Editing a nanobody against ketohydroxyglutarate aldolase

A valine stands on a surface loop of the target, ketohydroxyglutarate aldolase from Cryobacterium, between a glutamate and a stretch of beta strands. A nanobody is modelled against this site. All structures and shifts in binding described here come from computation, and none has been checked by experiment.

Target sequence: MLNVSVVVDDGHADDLERVAERLRASGMAVDAVLGEVGIITGSVRPQDLAAVQEVEGVASVTADRTVRLEPPDSDIQ

Starting nanobody: QVQLQESGGGLVQPGGSLRLSCAASGSVSSILVMGWYRQVPGKERELVATIFSDGITRFADSARGRFTISRGNAKNTVYLQMNNLKPEDTAVYYCWSLEQGYRLYETWGQGTQVTVSS

A model of the two together, with the target as the first chain:
């Protein structure tokens, strides 16, 4: 699992919970939805990262390389 | 913990420009996003601009087209370039950061006054 941060585009800023729902359906385990900032955080399998990037409402996805404090992290470099 | 130090506030004429700086120190390795809020006395603090760890920037409608946000080479300093300033931009500007540790941690700077007045 990779830790990811999803930036929601301005057109969907008022409805981050719907974007989060779409992200869950695409394989993302959602940890937090930060409506004011427009960020959704969580984790995803590396092979599902591309699908998450294509979700309606997603402006960008950043995968964290070094989250060593969060177990389990077997797929993180 | 992250600490934030703002600078660059001051008095400027309408139509002028000002650049704010925010230096982050401490446990900065897991910062997800940094940005700026502002507060006019008697009103709630409002988001102005953010820059995410991947370089994506986002702006409130009131700032779009006039402000830019950027990051220094070390990624621990963020700049807010404010152009074409208007009297309604007068406020205390706060640097803000969000860090991912075991949970999300939020840090605020102490604020810097920006005054736009003829």
């Amino acid at each position: 699992m990779l830790n990811v941060s999803v930036v929601v585009d301005d057109g969907h800023a008022d409805d981050l919970e719907r974007v989060a729902e779409r992200l869950r359906a695409s394989g993302m385990a959602v940890d937090a939805v930060l409506g004011e900032v427009g960020i959704i955080t969580g984790s995803v399998r590396p092979q599902d990262l591309a699908a998450v990037q294509e979700v309606e409402g997603v402006a960008s996805v950043t995968a964290d390389r070094t989250v060593r404090l969060e177990p389990p992290d077997s797929d993180i470099q | 913990q992250v600490q934030l130090q703002e600078s660059g506030g001051g008095l400027v004429q309408p139509g002028g420009s000002l650049r704010l700086s925010c230096a982050a120190s401490g446990s900065v390795s897991s910062i997800l996003v940094m940005g700026w809020y502002r507060q006019v006395p008697g009103k709630e603090r409002e988001l102005v601009a953010t820059i995410f760890s991947d370089g994506i920037t986002r702006f409130a409608d009131s700032a779009r087209g006039r402000f830019t946000i950027s990051r220094g080479n070390a990624k621990n300093t963020v700049y807010l370039q404010m152009n074409n300033l208007k009297p309604e931009d007068t406020a205390v500007y706060y640097c803000w950061s969000l860090e991912q540790g075991y949970r999300l941690y939020e840090t605020w700077g102490q604020g810097t006054q920006v005054t736009v007045s003829s």

Numbering runs sequentially along each chain and follows no antibody scheme. The valine is target V37, met by binder F52 in CDR2 and W96 in CDR3, while binder framework residues Y37 and L47 lie against target E36. Each candidate is made from and compared with the parent sequence, the best design so far.

1. With R to F at position 58, in CDR2, the candidate is predicted to bind more weakly. Binder R58 hydrogen-bonds to the backbone of target V8 and V37 and forms a salt bridge with target D10. A phenyl ring can do neither, a likely reason for the loss, though the candidate has no reliable pose to inspect.

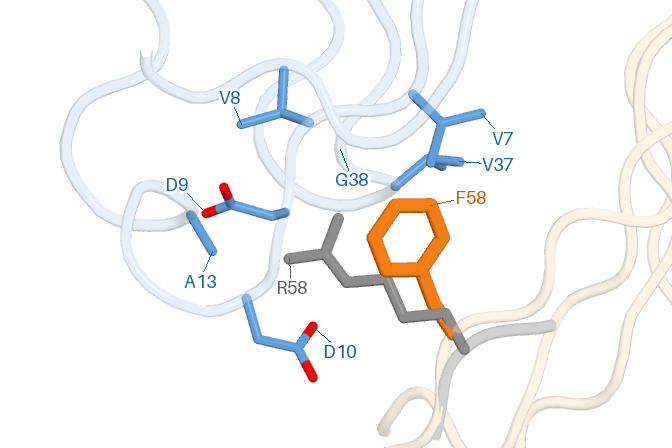
R to F at position 58, laid onto the parent's pose, with the old side chain gray, the new one orange and target residues including V8, D10 and V37 blue. Throughout, dashed lines are the polar contacts of just the one model drawn; some don't hold up in repeat predictions, and the text doesn't count them.

2. R to K at position 58 is predicted to make the nanobody bind more tightly. Lysine keeps the salt bridge to target D10 and the bond to the V8 backbone, but gives up the bond to V37. Binder I56 also gains packing on target V7, so a slimmer cation may let CDR2 settle better. K58 is carried forward.

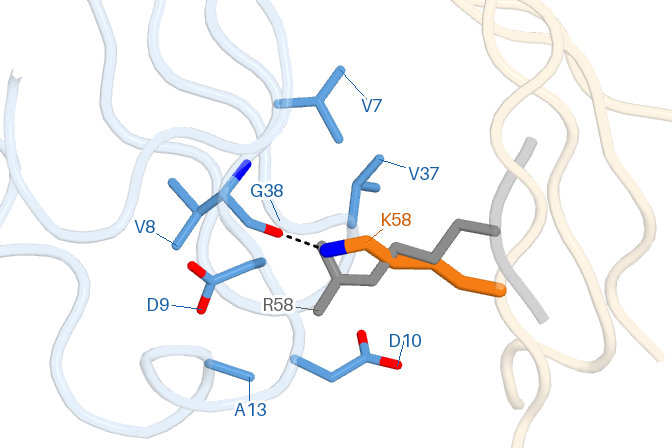
R to K at position 58, beside target V8, D10 and V37.

3. This candidate combines I to Q at position 56 in CDR2 with Y to N at position 102 in CDR3, and is predicted to bind more weakly. Binder I56 rests on target V7 and A59, and binder Y102 on target E70, whereas both replacements only graze the surface. The pose shifts: binder L32 reaches target T62, binder Q100 bonds to target S5, and binder L98 leaves target L34. The effects of the two edits cannot be separated.

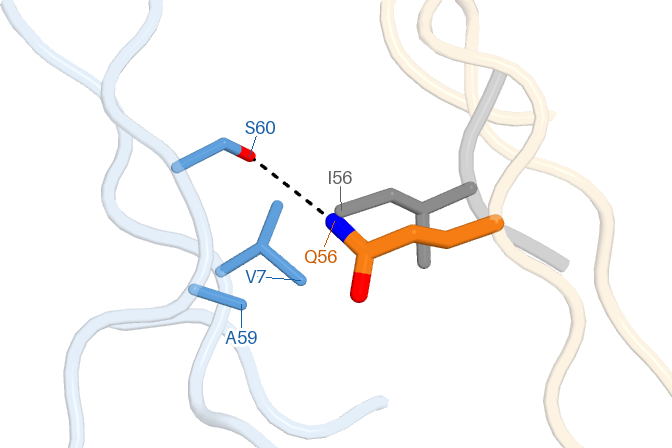
I to Q at position 56, with target V7, A59 and S60.

4. Y to R at position 102 leaves predicted binding about the same. The tyrosine's contact with target E70 disappears, the pose moves, and arginine finds no lasting partner despite its complementary charge. That contact seems to contribute little, and the parent sequence stays.

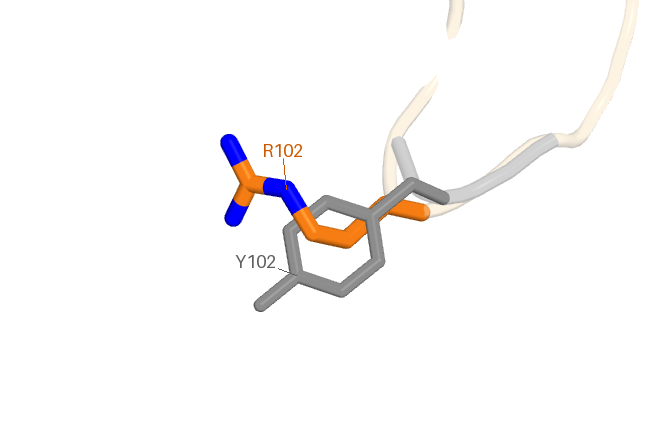
Y to R at position 102, with the old binder laid onto the new pose and no target residue near enough to draw.

5. After G to N at position 101, in CDR3, the nanobody is predicted to bind more weakly. Neither residue holds a stable contact with the target here, so the contacts offer no explanation. Glycine may allow a loop shape that asparagine disturbs.

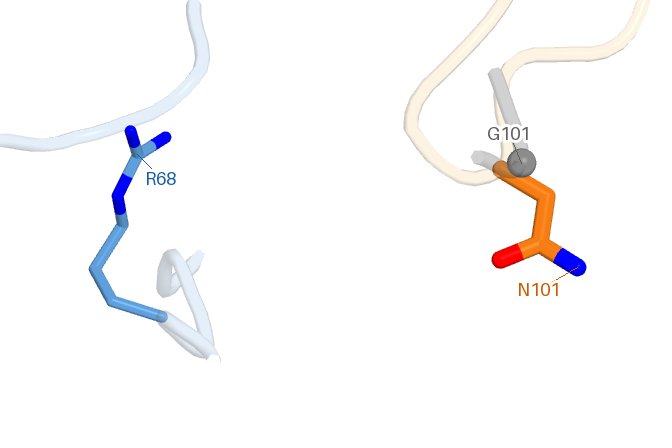
G to N at position 101, near target R68.

6. The candidate with D to Y at position 54, in CDR2, is predicted to bind far more weakly. Binder D54 hydrogen-bonds to target S60, while the tyrosine version cannot be placed on the target with confidence. A bulky ring plausibly does not fit where a short polar group meets the strand.

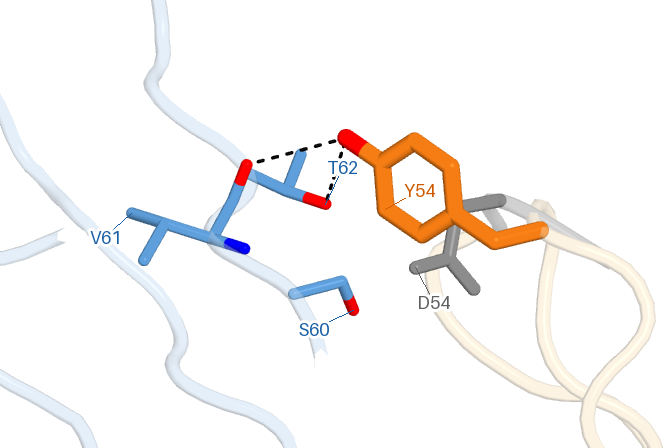
D to Y at position 54, facing target S60, V61 and T62.

7. I to L at position 56 gives a candidate predicted to bind more weakly. Isoleucine covers target V7 and A59, but leucine retains only V7. As the two are equal in size and similarly nonpolar, the difference probably lies in how their shapes cover this patch.

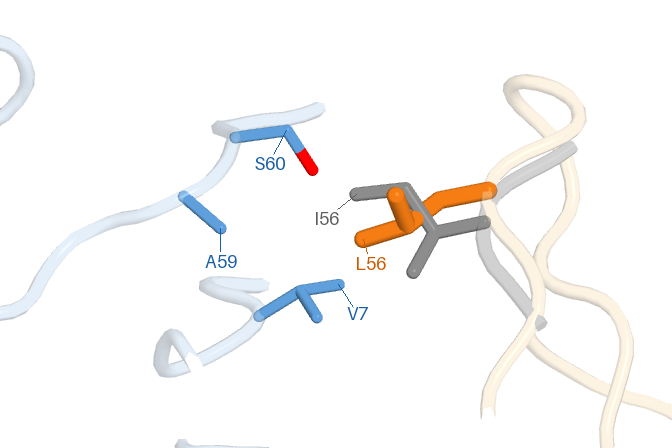
I to L at position 56, alongside target V7, A59 and S60.

8. With I to E at position 56, the nanobody is predicted to bind far more weakly. No dependable pose emerges. The edit puts a carboxylate where the parent touches nonpolar target V7 and A59, near acidic D9 and D10, so both the cost of burying a charge and repulsion may contribute.

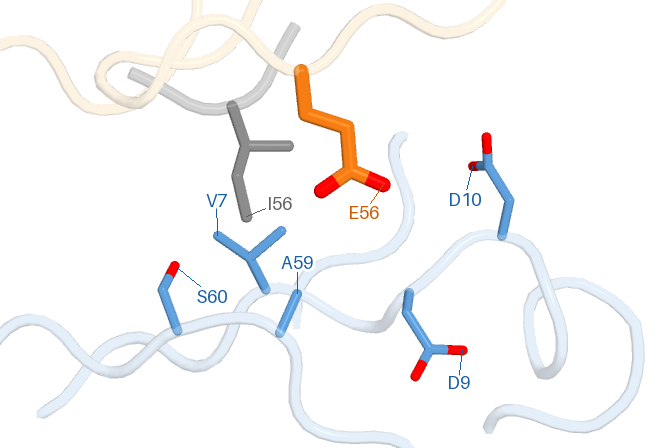
I to E at position 56, among target V7, D9, D10 and A59.

9. L to I at position 32, in CDR1, yields a candidate predicted to bind more tightly. Both side chains sit against target S5 and I39, and the contact changes appear in CDR3. Binder Q100 now lies on target N3 and hydrogen-bonds to the backbone of target V4 and G42, while binder L98 loses target L34. The gain may therefore be indirect, through the seating of that loop. I32 joins the parent sequence.

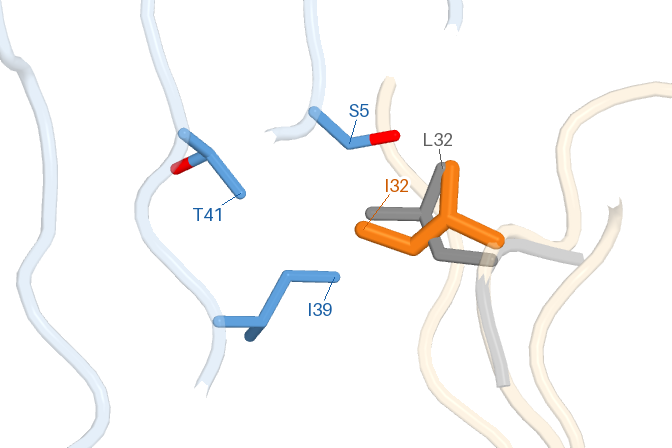
L to I at position 32, with target S5, I39 and T41.

10. Predicted binding is essentially unchanged by S to A at position 53. This CDR2 serine only brushes target T62, and alanine makes no persistent contact, suggesting that the hydroxyl adds little here. The parent sequence keeps S53.

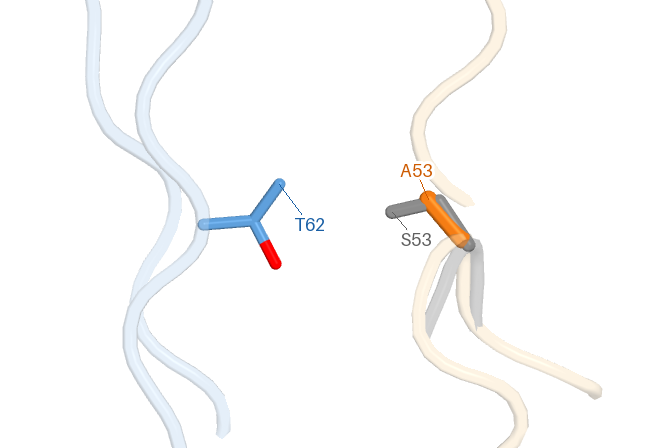
S to A at position 53, next to target T62.

11. Carrying F to L at position 52, the candidate is predicted to bind far more weakly. The ring of binder F52 spans target V7, V37 and I39, a nonpolar patch joining the strands to the loop. Leucine is also hydrophobic but probably lacks the breadth to cover it; its pose is too uncertain to confirm this.

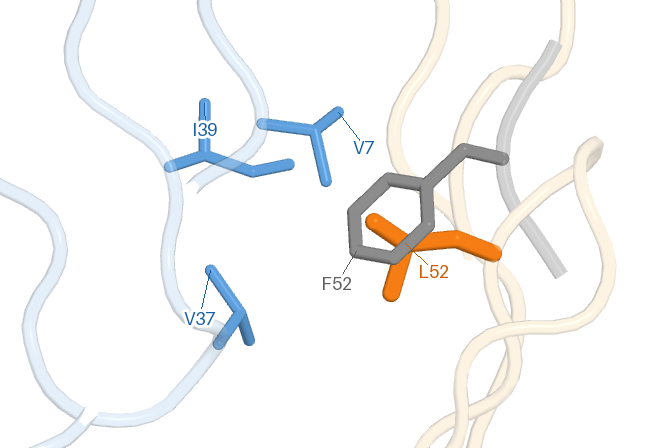
F to L at position 52, over target V7, V37 and I39.

12. Y to S at position 102 makes no appreciable difference to predicted binding. In this parent the tyrosine only skims target R68, and serine has no consistent partner. As with arginine, the result suggests a peripheral position. Y102 stays.

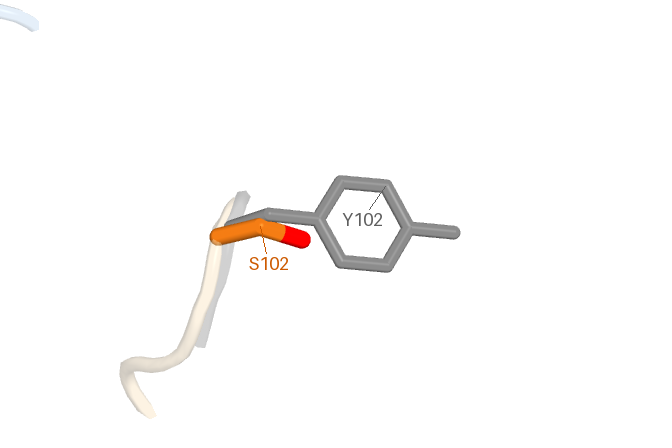
Y to S at position 102, with no target residue within drawing range.

13. The nanobody with I to T at position 32 is predicted to bind far more weakly. Threonine trades packing on target S5 and I39 for a hydrogen bond to S5. Binder Q100 also bonds to that serine, and binder I56 loses target A59. The added polar contacts apparently cannot repay the lost nonpolar cover, which both leucine and isoleucine supply.

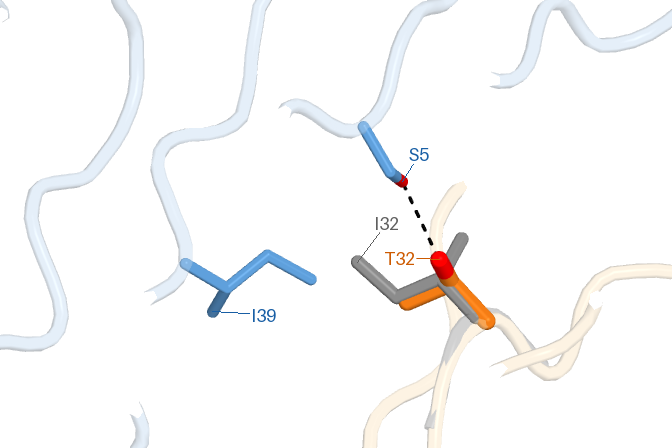
I to T at position 32, by target S5 and I39, with the old binder laid onto the new pose.

14. Together, F to S at position 52 and I to L at position 56 are predicted to make the nanobody bind far more weakly. Serine scarcely reaches target V7 and leaves V37 and I39, while leucine here keeps both target V7 and A59. Binder V33 moves from target V37 to I39, which binder I32 no longer touches. Losing the ring is the likelier main cause, but serine is not tested alone, and leucine carried its own cost in candidate 7.

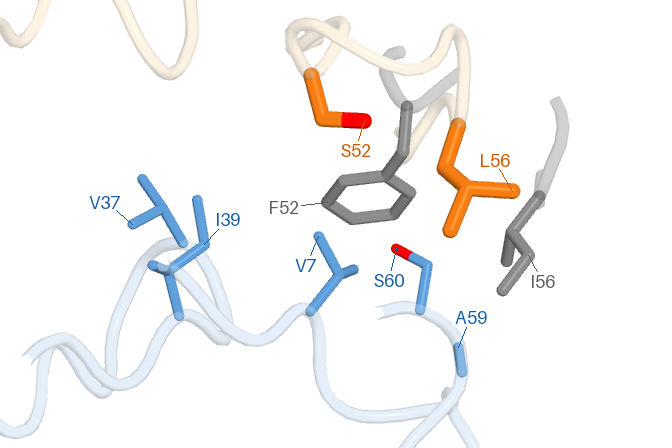
F to S at position 52 and I to L at position 56, with target V7, V37, I39 and A59.

15. Pairing V to T at position 28, in CDR1, with D to S at position 54 produces a candidate predicted to bind more tightly. Position 28 has no sustained target contact before or after, and binder S54 preserves the hydrogen bond to target S60. Making that bond without a negative charge may suit this acidic target, but neither edit is isolated. Both are carried forward.

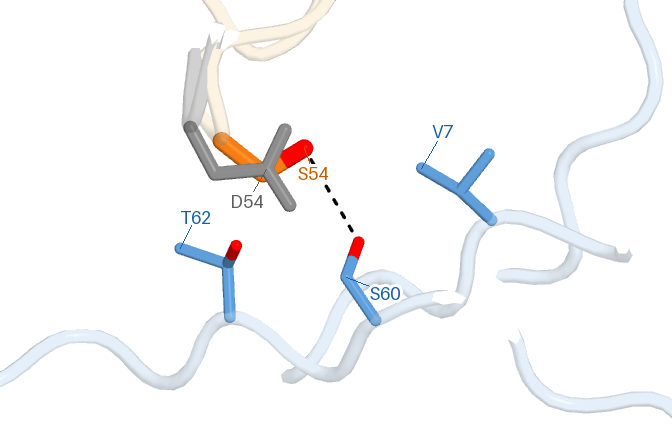
D to S at position 54, near target V7, S60 and T62.

16. With I to Y at position 56, the candidate is predicted to bind about as tightly as the parent sequence. Tyrosine still covers target V7 and A59, so a larger side chain can evidently fit. Binder S53 gains a hydrogen bond to target T62 and binder Y102 meets target E70 and P71, without a clear net benefit. I56 is retained.

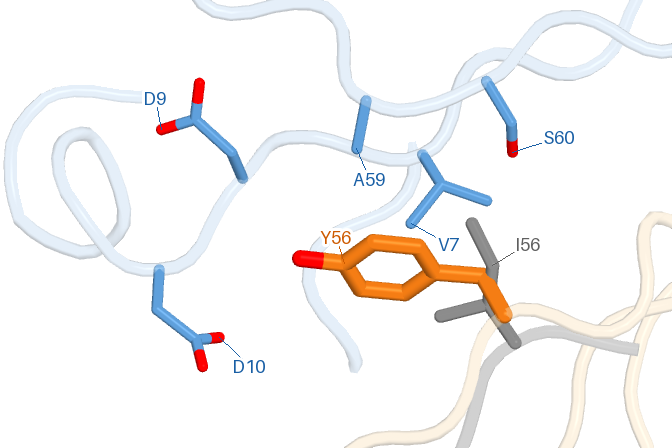
I to Y at position 56, amid target V7, D9, D10 and A59.

17. F to L at position 52, now in the parent carrying T28 and S54, is predicted to make the nanobody bind far more weakly. As in candidate 11, replacing the ring that lies on target V7, V37 and I39 leaves no trustworthy pose. The intervening edits do not seem to relieve the dependence on phenylalanine.

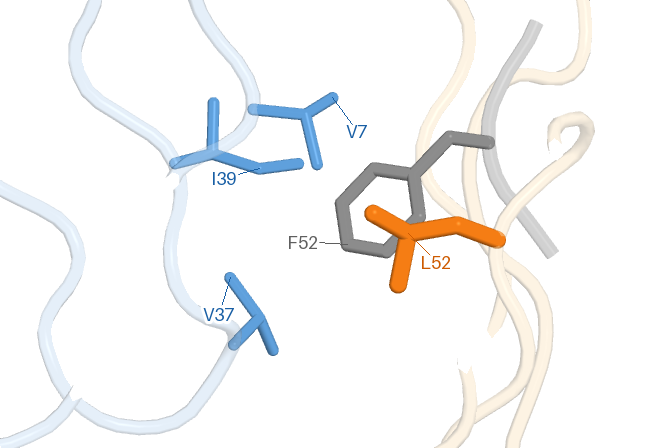
F to L at position 52, against target V7, V37 and I39.

18. After L to E at position 104, in CDR3, the candidate is predicted to bind more weakly. Leucine rests on target L34 and T41. Glutamate stays against T41 and hydrogen-bonds to it, but loses L34 and brings its charge close to target D31. Repulsion and lost packing probably outweigh the new bond, and L104 remains.

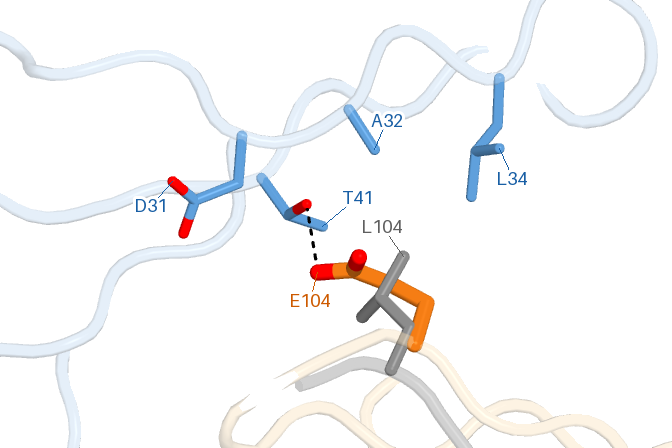
L to E at position 104, with target D31, L34 and T41.

The best design overall is candidate 15, which is predicted to bind far more tightly than the starting nanobody and has a confidently modelled interface. It carries V to T at position 28, L to I at position 32, D to S at position 54 and R to K at position 58.

Final nanobody: QVQLQESGGGLVQPGGSLRLSCAASGSTSSIIVMGWYRQVPGKERELVATIFSSGITKFADSARGRFTISRGNAKNTVYLQMNNLKPEDTAVYYCWSLEQGYRLYETWGQGTQVTVSS

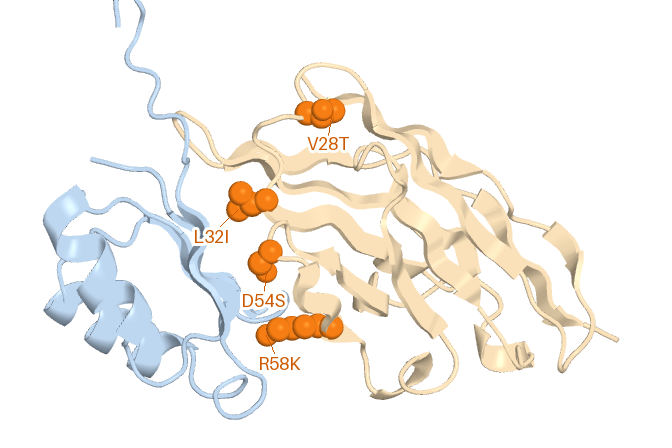
The whole final complex, with the target pale blue, the binder pale orange and the side chains that differ from the start as orange spheres.

The predictions favor a binder that covers the nonpolar patch of target V7, V37 and I39. That means phenylalanine at binder position 52, isoleucine at 32, and a side chain at 56 that spans target V7 and A59, as isoleucine and tyrosine do. Leucine at binder position 104 extends the cover to target L34 and T41. Binder V33 and W96 on target V37, and binder Y37 and L47 on target E36, also belong to the modelled interface, though no edit tests them.

Around that patch, the predictions favor lysine at binder position 58 for target D10 and the V8 backbone, and a small hydrogen-bonding residue at 54 for target S60. Binder Q100 and G101 end up holding the edge at target N3, V4 and G42, with glycine preferred to asparagine at 101. Binder positions 53 and 102 tolerate the single edits tried. The changes to avoid are smaller side chains at 52, a polar one at 32, aromatic rings at 54 or 58, and negative charge at 56 or 104.